Substitutions in a minibinder against glycine cleavage system H protein

A lone phenylalanine, set in a strand between two valines, is the only aromatic residue in the site addressed here on glycine cleavage system H protein. Around it lie further valines and several acidic side chains. The binder is an 83-residue minibinder that faces this surface with the first two of its three helices.

Target sequence: MADLHYPADLRYTKEHEWIRVEGNVGTVGITAFAQDQLGDVVFVEVPAVGAEVVQGKQFGTVESVKTVSDLFSPVSGKVVEVNKALEDHPELVNQDPYGQGWMIKVELKDPAELDALMDSAAYQAFLKEAGH

Starting binder sequence: SSEEEEDEIVERLIRILERYERKIERDNPPPPSSSSSSEERVERKLYRFFRYIKRILREQGFSSEAINRFIRLFEELIRRYRQ

All structures, and all gains, losses and ties described here, come from computation and not from measurement. Substitutions are always in the binder. Each variant is built on and compared with the parent, meaning the best design up to that point.

1. Y20R replaces a helix 1 tyrosine that lies against target Glu87 and hydrogen bonds to target Asp88. The variant ranks far worse, and no reliable binding pose emerges. Arginine might seem a natural partner for two acids, but the flat ring and hydroxyl of tyrosine probably provide a fit that positive charge cannot replace.

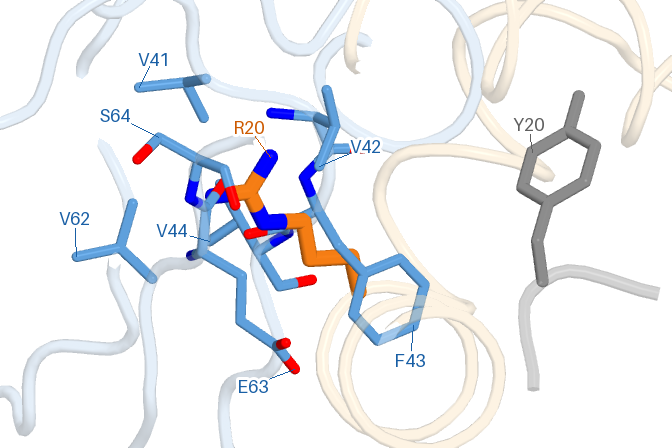
Y20R overlaid on the parent's pose near target Val42, Phe43 and Glu63, with the old side chain in gray, the new one in orange and target residues in blue. These views use one predicted model apiece and draw its polar contacts as dashes; a bond that most other predictions lack is treated as absent in the text.

2. Y20W/Q60M changes the same tyrosine together with Gln60 of helix 2, which only grazes target Asp40, Val65 and Lys66. The pair is predicted to bind worse. Trp20 contacts target Phe43 and Glu87 and hydrogen bonds to the Glu87 backbone, while Met60 rests on target Val65 and Lys66. Despite this added packing, the hydrogen bond to target Asp88 disappears, as does the salt bridge from binder Arg19 to target Glu45. Either loss could contribute.

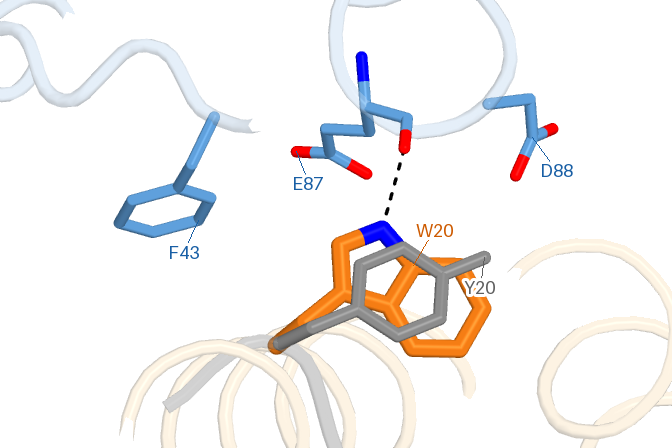
Y20W with target Phe43, Glu87 and Asp88.

3. I24R alters a helix 1 isoleucine that sits against target Glu87. This design ranks far worse and cannot be placed on the target with confidence. A compact, branched hydrophobic group seems to suit the position better than a long charged one, even beside an acid.

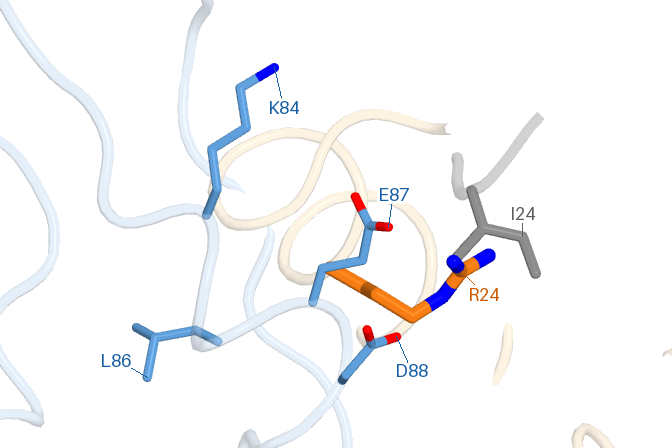
I24R superposed on the parent's pose, with target Lys84, Leu86, Glu87 and Asp88.

4. L57F enlarges a helix 2 leucine that has only marginal contact with target Val65. Predicted binding is worse. Phe57 does pack against Val65, and binder Arg12 and Arg48 pick up contacts with target Thr67 and Asp88, respectively. These gains do not explain the decline; the ring may crowd its neighbors within the binder.

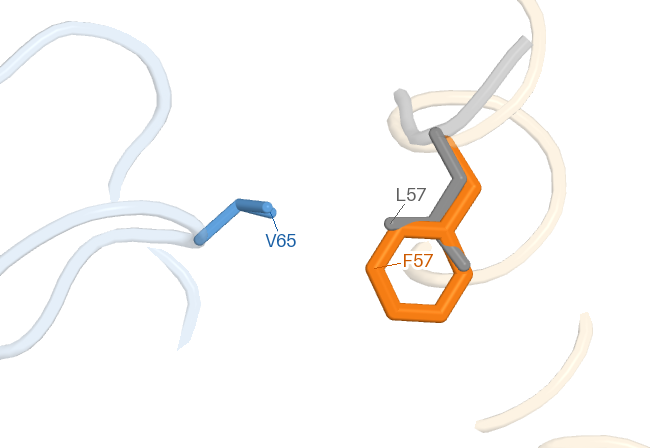
L57F beside target Val65.

5. E59R reverses the charge of a helix 2 glutamate lying close to target Asp40. The variant ranks better and becomes the parent. Arg59 forms a salt bridge with Asp40, so the benefit most likely comes from turning a repulsion between like charges into an attraction.

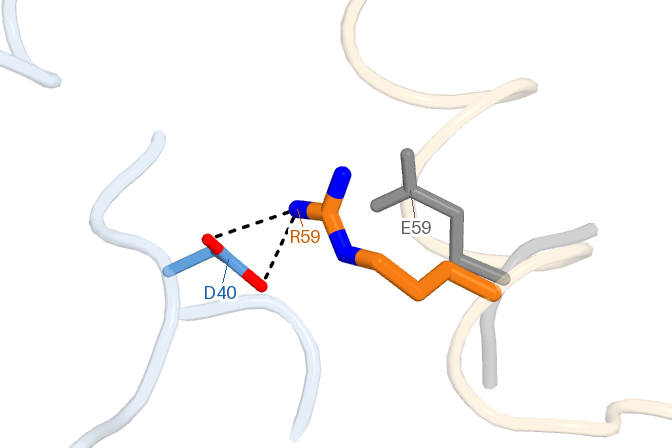
E59R beside target Asp40.

6. K23R/D27H changes two helix 1 residues near target Glu87: Lys23 packs against it, and Asp27 holds a like charge close by. The result is predicted to bind better, and both substitutions are carried forward. Arg23 forms a salt bridge with Glu87, packs on it and on target Phe43, and hydrogen bonds to the backbone of target Val44. His27 hydrogen bonds to Glu87. The broad guanidinium group and the removal of a repulsion are both plausible gains, although their shares cannot be separated.

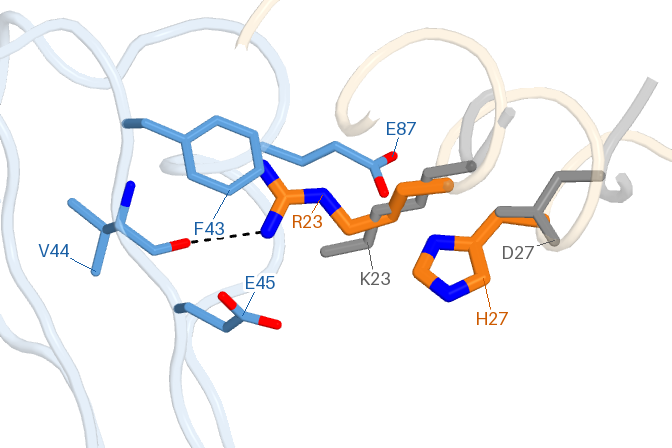
K23R/D27H with target Phe43, Val44, Glu45 and Glu87.

7. S34D puts an acid in place of a loop serine that has no persistent contact with the target. The ranking is essentially unchanged, and the parent is kept. Asp34 also makes no lasting contact, so its charge is probably too remote to matter.

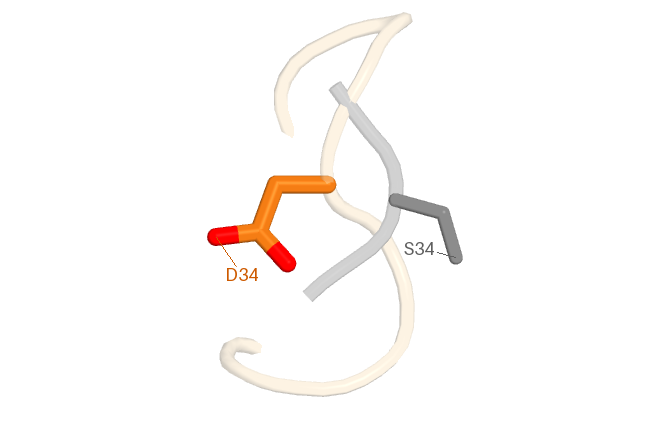
S34D, with no target residue near enough to be drawn.

8. S2E/P32V alters a serine near the amino terminus and a proline in the loop after helix 1, neither of which engages the target. The variant ranks about level with the parent and is not adopted. Both new residues stay clear of the interface, which likely explains the tolerance.

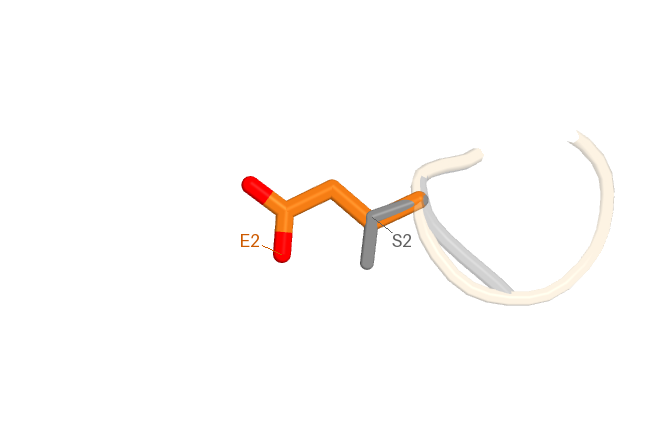
S2E, with no target residue in range.

9. I16K/R59N replaces Ile16, which packs on target Phe43 and Glu63, and Arg59, the partner of target Asp40. Predicted binding is far worse. Lys16 keeps the packing and forms salt bridges with target Glu45 and Glu63, but binder Arg19 loses its hold on Phe43 and Glu63, and binder Ile9 leaves target Val65. Asn59 makes no steady contact. The lysine may merely displace Arg19 from an existing interaction, while the bridge to Asp40 is given up.

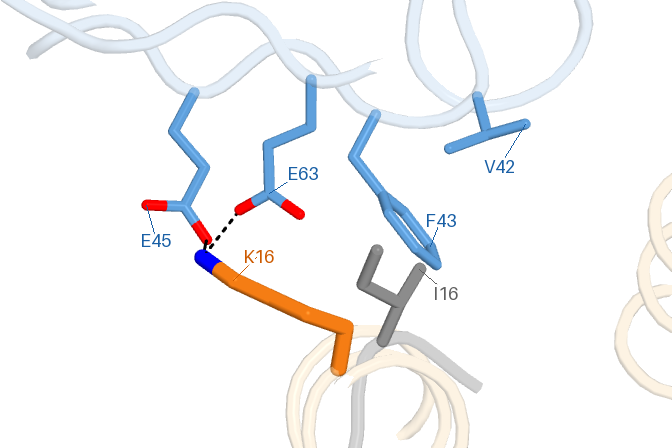
I16K with target Val42, Phe43, Glu45 and Glu63.

10. I9R/Y20F/K45Q changes Ile9, which lies on target Val65 and Lys66; Tyr20, which contacts target Glu87 and Asp88; and binder Lys45, which forms a salt bridge with Asp88. The combination ranks far worse. All three new side chains merely brush the target, and binder Arg23 loses its salt bridge to Glu87. Phenylalanine lacks the hydroxyl and glutamine the charge that served Asp88, while arginine is a poor match for a valine surface, so any of the three could be responsible.

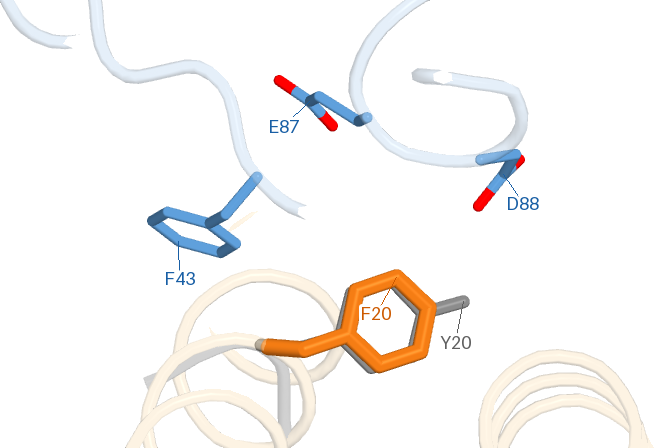
Y20F with target Phe43, Glu87 and Asp88.

11. R19H/R48I/I56K spans both contacting helices. Arg19 rests on target Phe43 and pairs with target Glu45 and Glu63, Arg48 hydrogen bonds to target His89 and the Asp88 backbone, and Ile56 packs on target Asp40 and Val65. The variant is predicted to bind far worse, with no dependable pose. Removing two arginines from an acidic surface and placing a charge against a valine could each be costly.

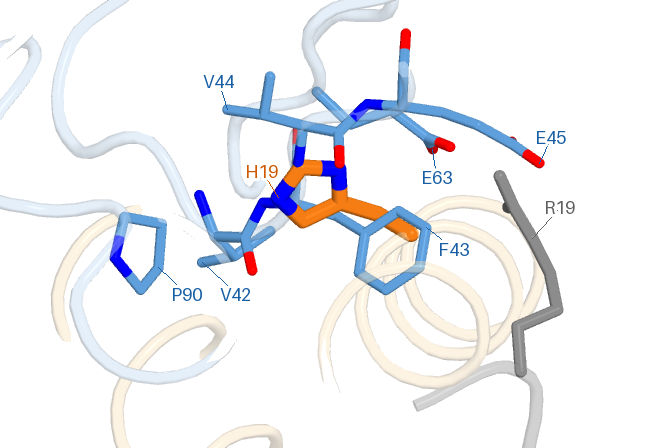
R19H laid onto the parent's pose, with target Phe43, Glu45 and Glu63 among the residues drawn.

12. E3L exchanges a glutamate at the start of helix 1 that makes no steady contact with the target. The design ranks about the same, leaving the parent in place. Leu3 is equally uninvolved, and shedding a negative charge appears to bring nothing this far from the target's acids.

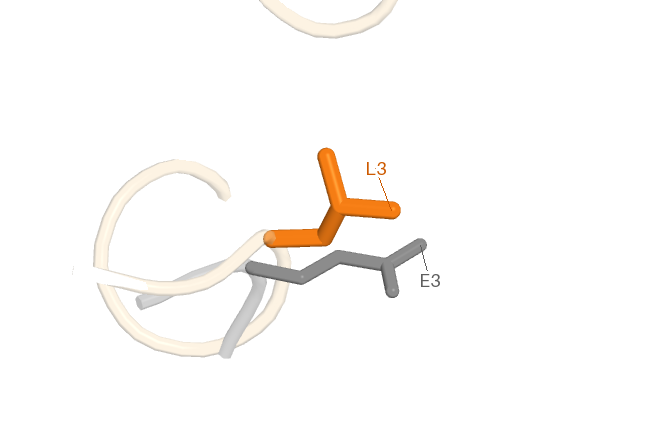
E3L, with no target residue close enough to show.

13. R19K changes only the arginine that lies across target Phe43 and bridges target Glu45 and Glu63. Predicted binding is much the same, and the parent retains arginine. Lys19 reproduces both the packing and the salt bridges, suggesting that a long aliphatic stem with a positive tip is sufficient here.

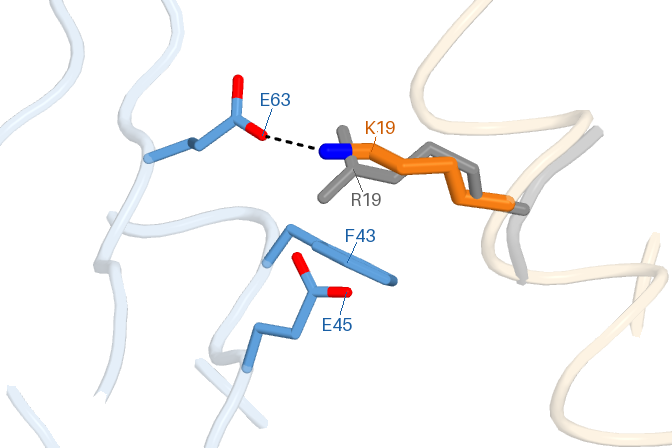
R19K with target Phe43, Glu45 and Glu63.

14. L57W returns to the leucine at the fringe of target Val65. The variant ranks far worse and yields no trustworthy pose. With phenylalanine unfavorable and the larger tryptophan more so, the position probably has little room for extra bulk.

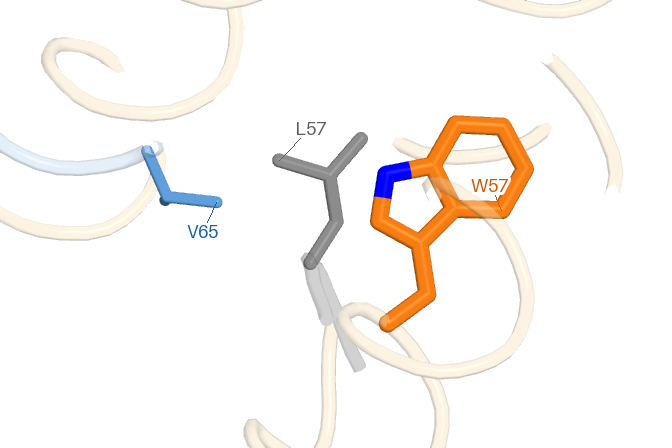
L57W overlaid on the parent's pose, beside target Val65.

15. R12H/Q60L replaces Arg12, which forms a salt bridge with target Glu63, hydrogen bonds to the backbone of target Ser64 and Val65, and packs on target Val68. It also replaces Gln60, which in this parent hydrogen bonds to target Asp40. The pair ranks worse. His12 manages only a hydrogen bond to Glu63, and Leu60 trades Asp40 for packing on Val65, which binder Ile9 and Phe62 no longer touch. Histidine probably lacks the reach to engage this loop as arginine does, though Leu60 may share the cost.

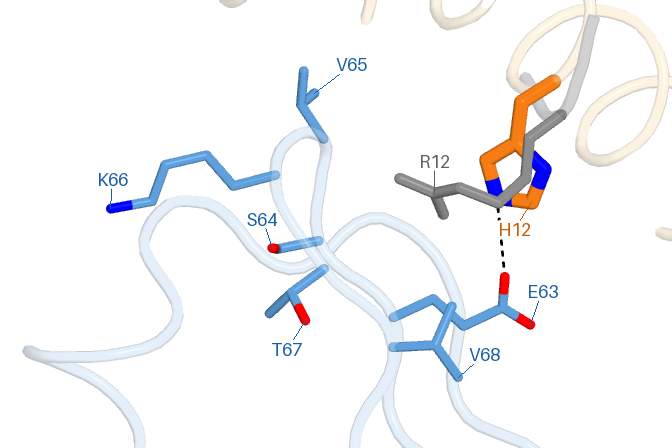
R12H with target Glu63, Ser64, Val65 and Val68 among the residues drawn.

16. R23K/I56L/Q60L alters Arg23, which links target Phe43, Val44 and Glu87; Ile56, which lies on target Asp40 and Val65; and Gln60, which hydrogen bonds to Asp40. This variant is predicted to bind worse. Lys23 still reaches the Val44 backbone and touches Glu87, but without the salt bridge or the Phe43 contact. Leu56 preserves the isoleucine's contacts, and Leu60 again gives up Asp40, packing on target Val65 and Lys66. The lost polar interactions at positions 23 and 60 are the likeliest causes.

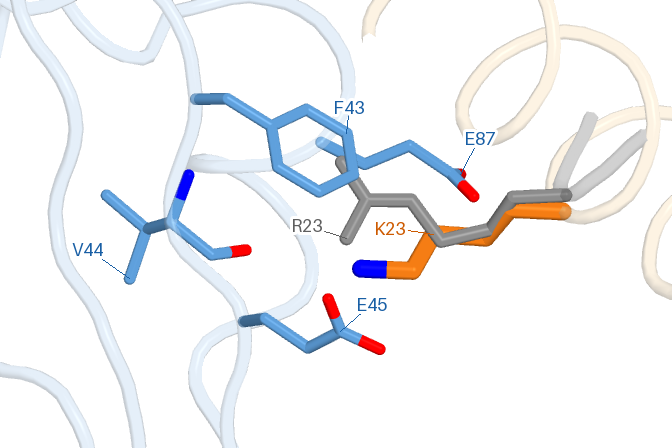
R23K with target Phe43, Val44, Glu45 and Glu87.

17. R19Y/R23L exchanges both arginines that lie on target Phe43, the first also paired with target Glu45 and Glu63 and the second with target Glu87. The design ranks far worse, and its placement on the target is uncertain. Tyrosine and leucine could in principle cover an aromatic ring, but neither offers a countercharge to the surrounding glutamates.

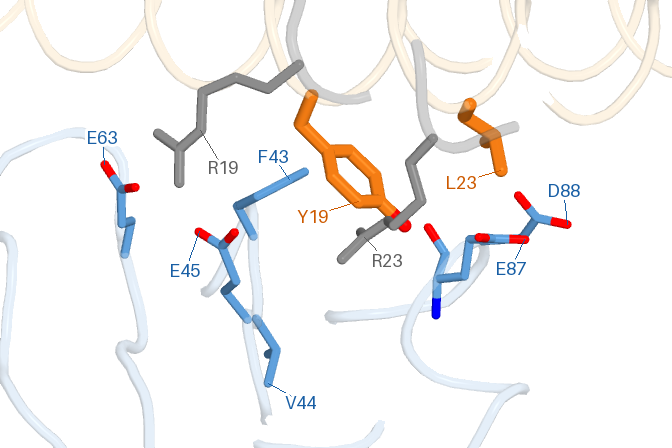
R19Y/R23L superposed on the parent's pose, with target Phe43, Glu45, Glu63 and Glu87 among the residues drawn.

18. R23P/R48K/I56E changes Arg23 at target Phe43, Val44 and Glu87, Arg48 at target Asp88 and His89, and Ile56 at target Asp40 and Val65. Predicted binding is far worse, and no convincing pose is found. Proline is likely to distort helix 1 as well as removing the arginine's contacts, and Glu56 would bring a like charge toward Asp40. The milder R48K cannot be judged in this company.

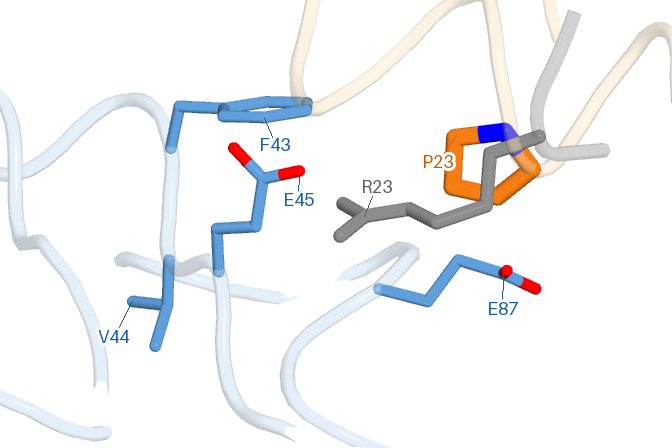
R23P laid onto the parent's pose, with target Phe43, Val44, Glu45 and Glu87.

19. I16V/F49H/Y81F alters Ile16, which packs on target Phe43 and Glu63; Phe49 of helix 2, which packs on target Val42; and Tyr81 of helix 3, which has no steady target contact. The variant ranks better, and all three substitutions are kept. His49 hydrogen bonds to the Val42 backbone and packs on target Pro90. Val16 retains only Phe43, Phe81 stays off the interface, and binder Arg19 loses its bridge to target Glu45. A ring able to satisfy a backbone polar group is an appealing explanation, but no variant tests F49H alone.

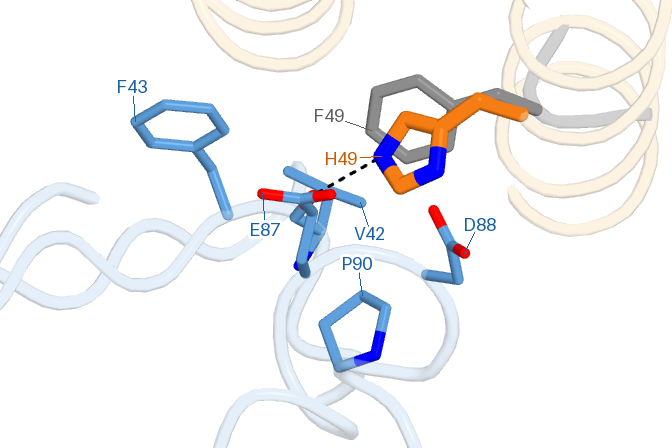
F49H with target Val42, Phe43, Glu87, Asp88 and Pro90.

Variant 19 is the best design overall, carrying I16V/K23R/D27H/F49H/E59R/Y81F. It ranks far better than the starting design, and its interface is predicted with confidence.

Final binder sequence: SSEEEEDEIVERLIRVLERYERRIERHNPPPPSSSSSSEERVERKLYRHFRYIKRILRRQGFSSEAINRFIRLFEELIRRFRQ

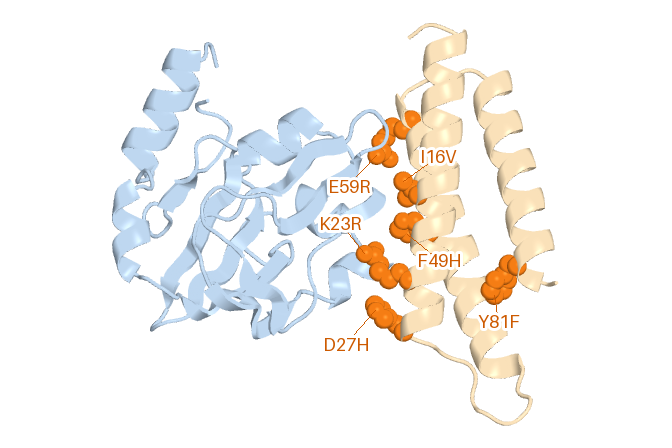
The final complex, with the target in pale blue, the binder in pale orange and side chains that differ from the start as orange spheres.

The predictions favor a binder that covers the target's hydrophobic residues while giving the nearby acids positive or hydrogen-bonding partners. On helix 1, target Phe43 is covered by a small aliphatic residue at position 16, tyrosine at 20, and long basic side chains at 19 and 23. Arginine and lysine serve equally at 19, whereas the better designs have arginine at 23. Arg12 secures target Glu63 and the adjoining backbone, and Ile24 and His27 meet target Glu87.

On helix 2, the favored arrangement places Lys45 against target Asp88, His49 and Tyr52 at the backbone of target Val42 and Val41, and Arg59 and Gln60 at target Asp40. Binder Ile53 packs on target Val42, while Ile9, Leu13, Ile56 and the loop residue Phe62 surround target Val65. Several of these preferences rest on combined substitutions or on contacts alone, and are correspondingly less certain.

The predictions disfavor acids facing target Asp40 or Glu87, replacement of Tyr20, bulky aromatics at 57, and the loss of positive charge around target Phe43. Designs with a charge at the hydrophobic positions 9, 16, 24 or 56 also fare poorly, although only position 24 is tested alone. Added positive charge is thus favored where it reaches an acid without displacing good packing, and the substitutions at the distant positions 2, 3, 32 and 34 make little difference.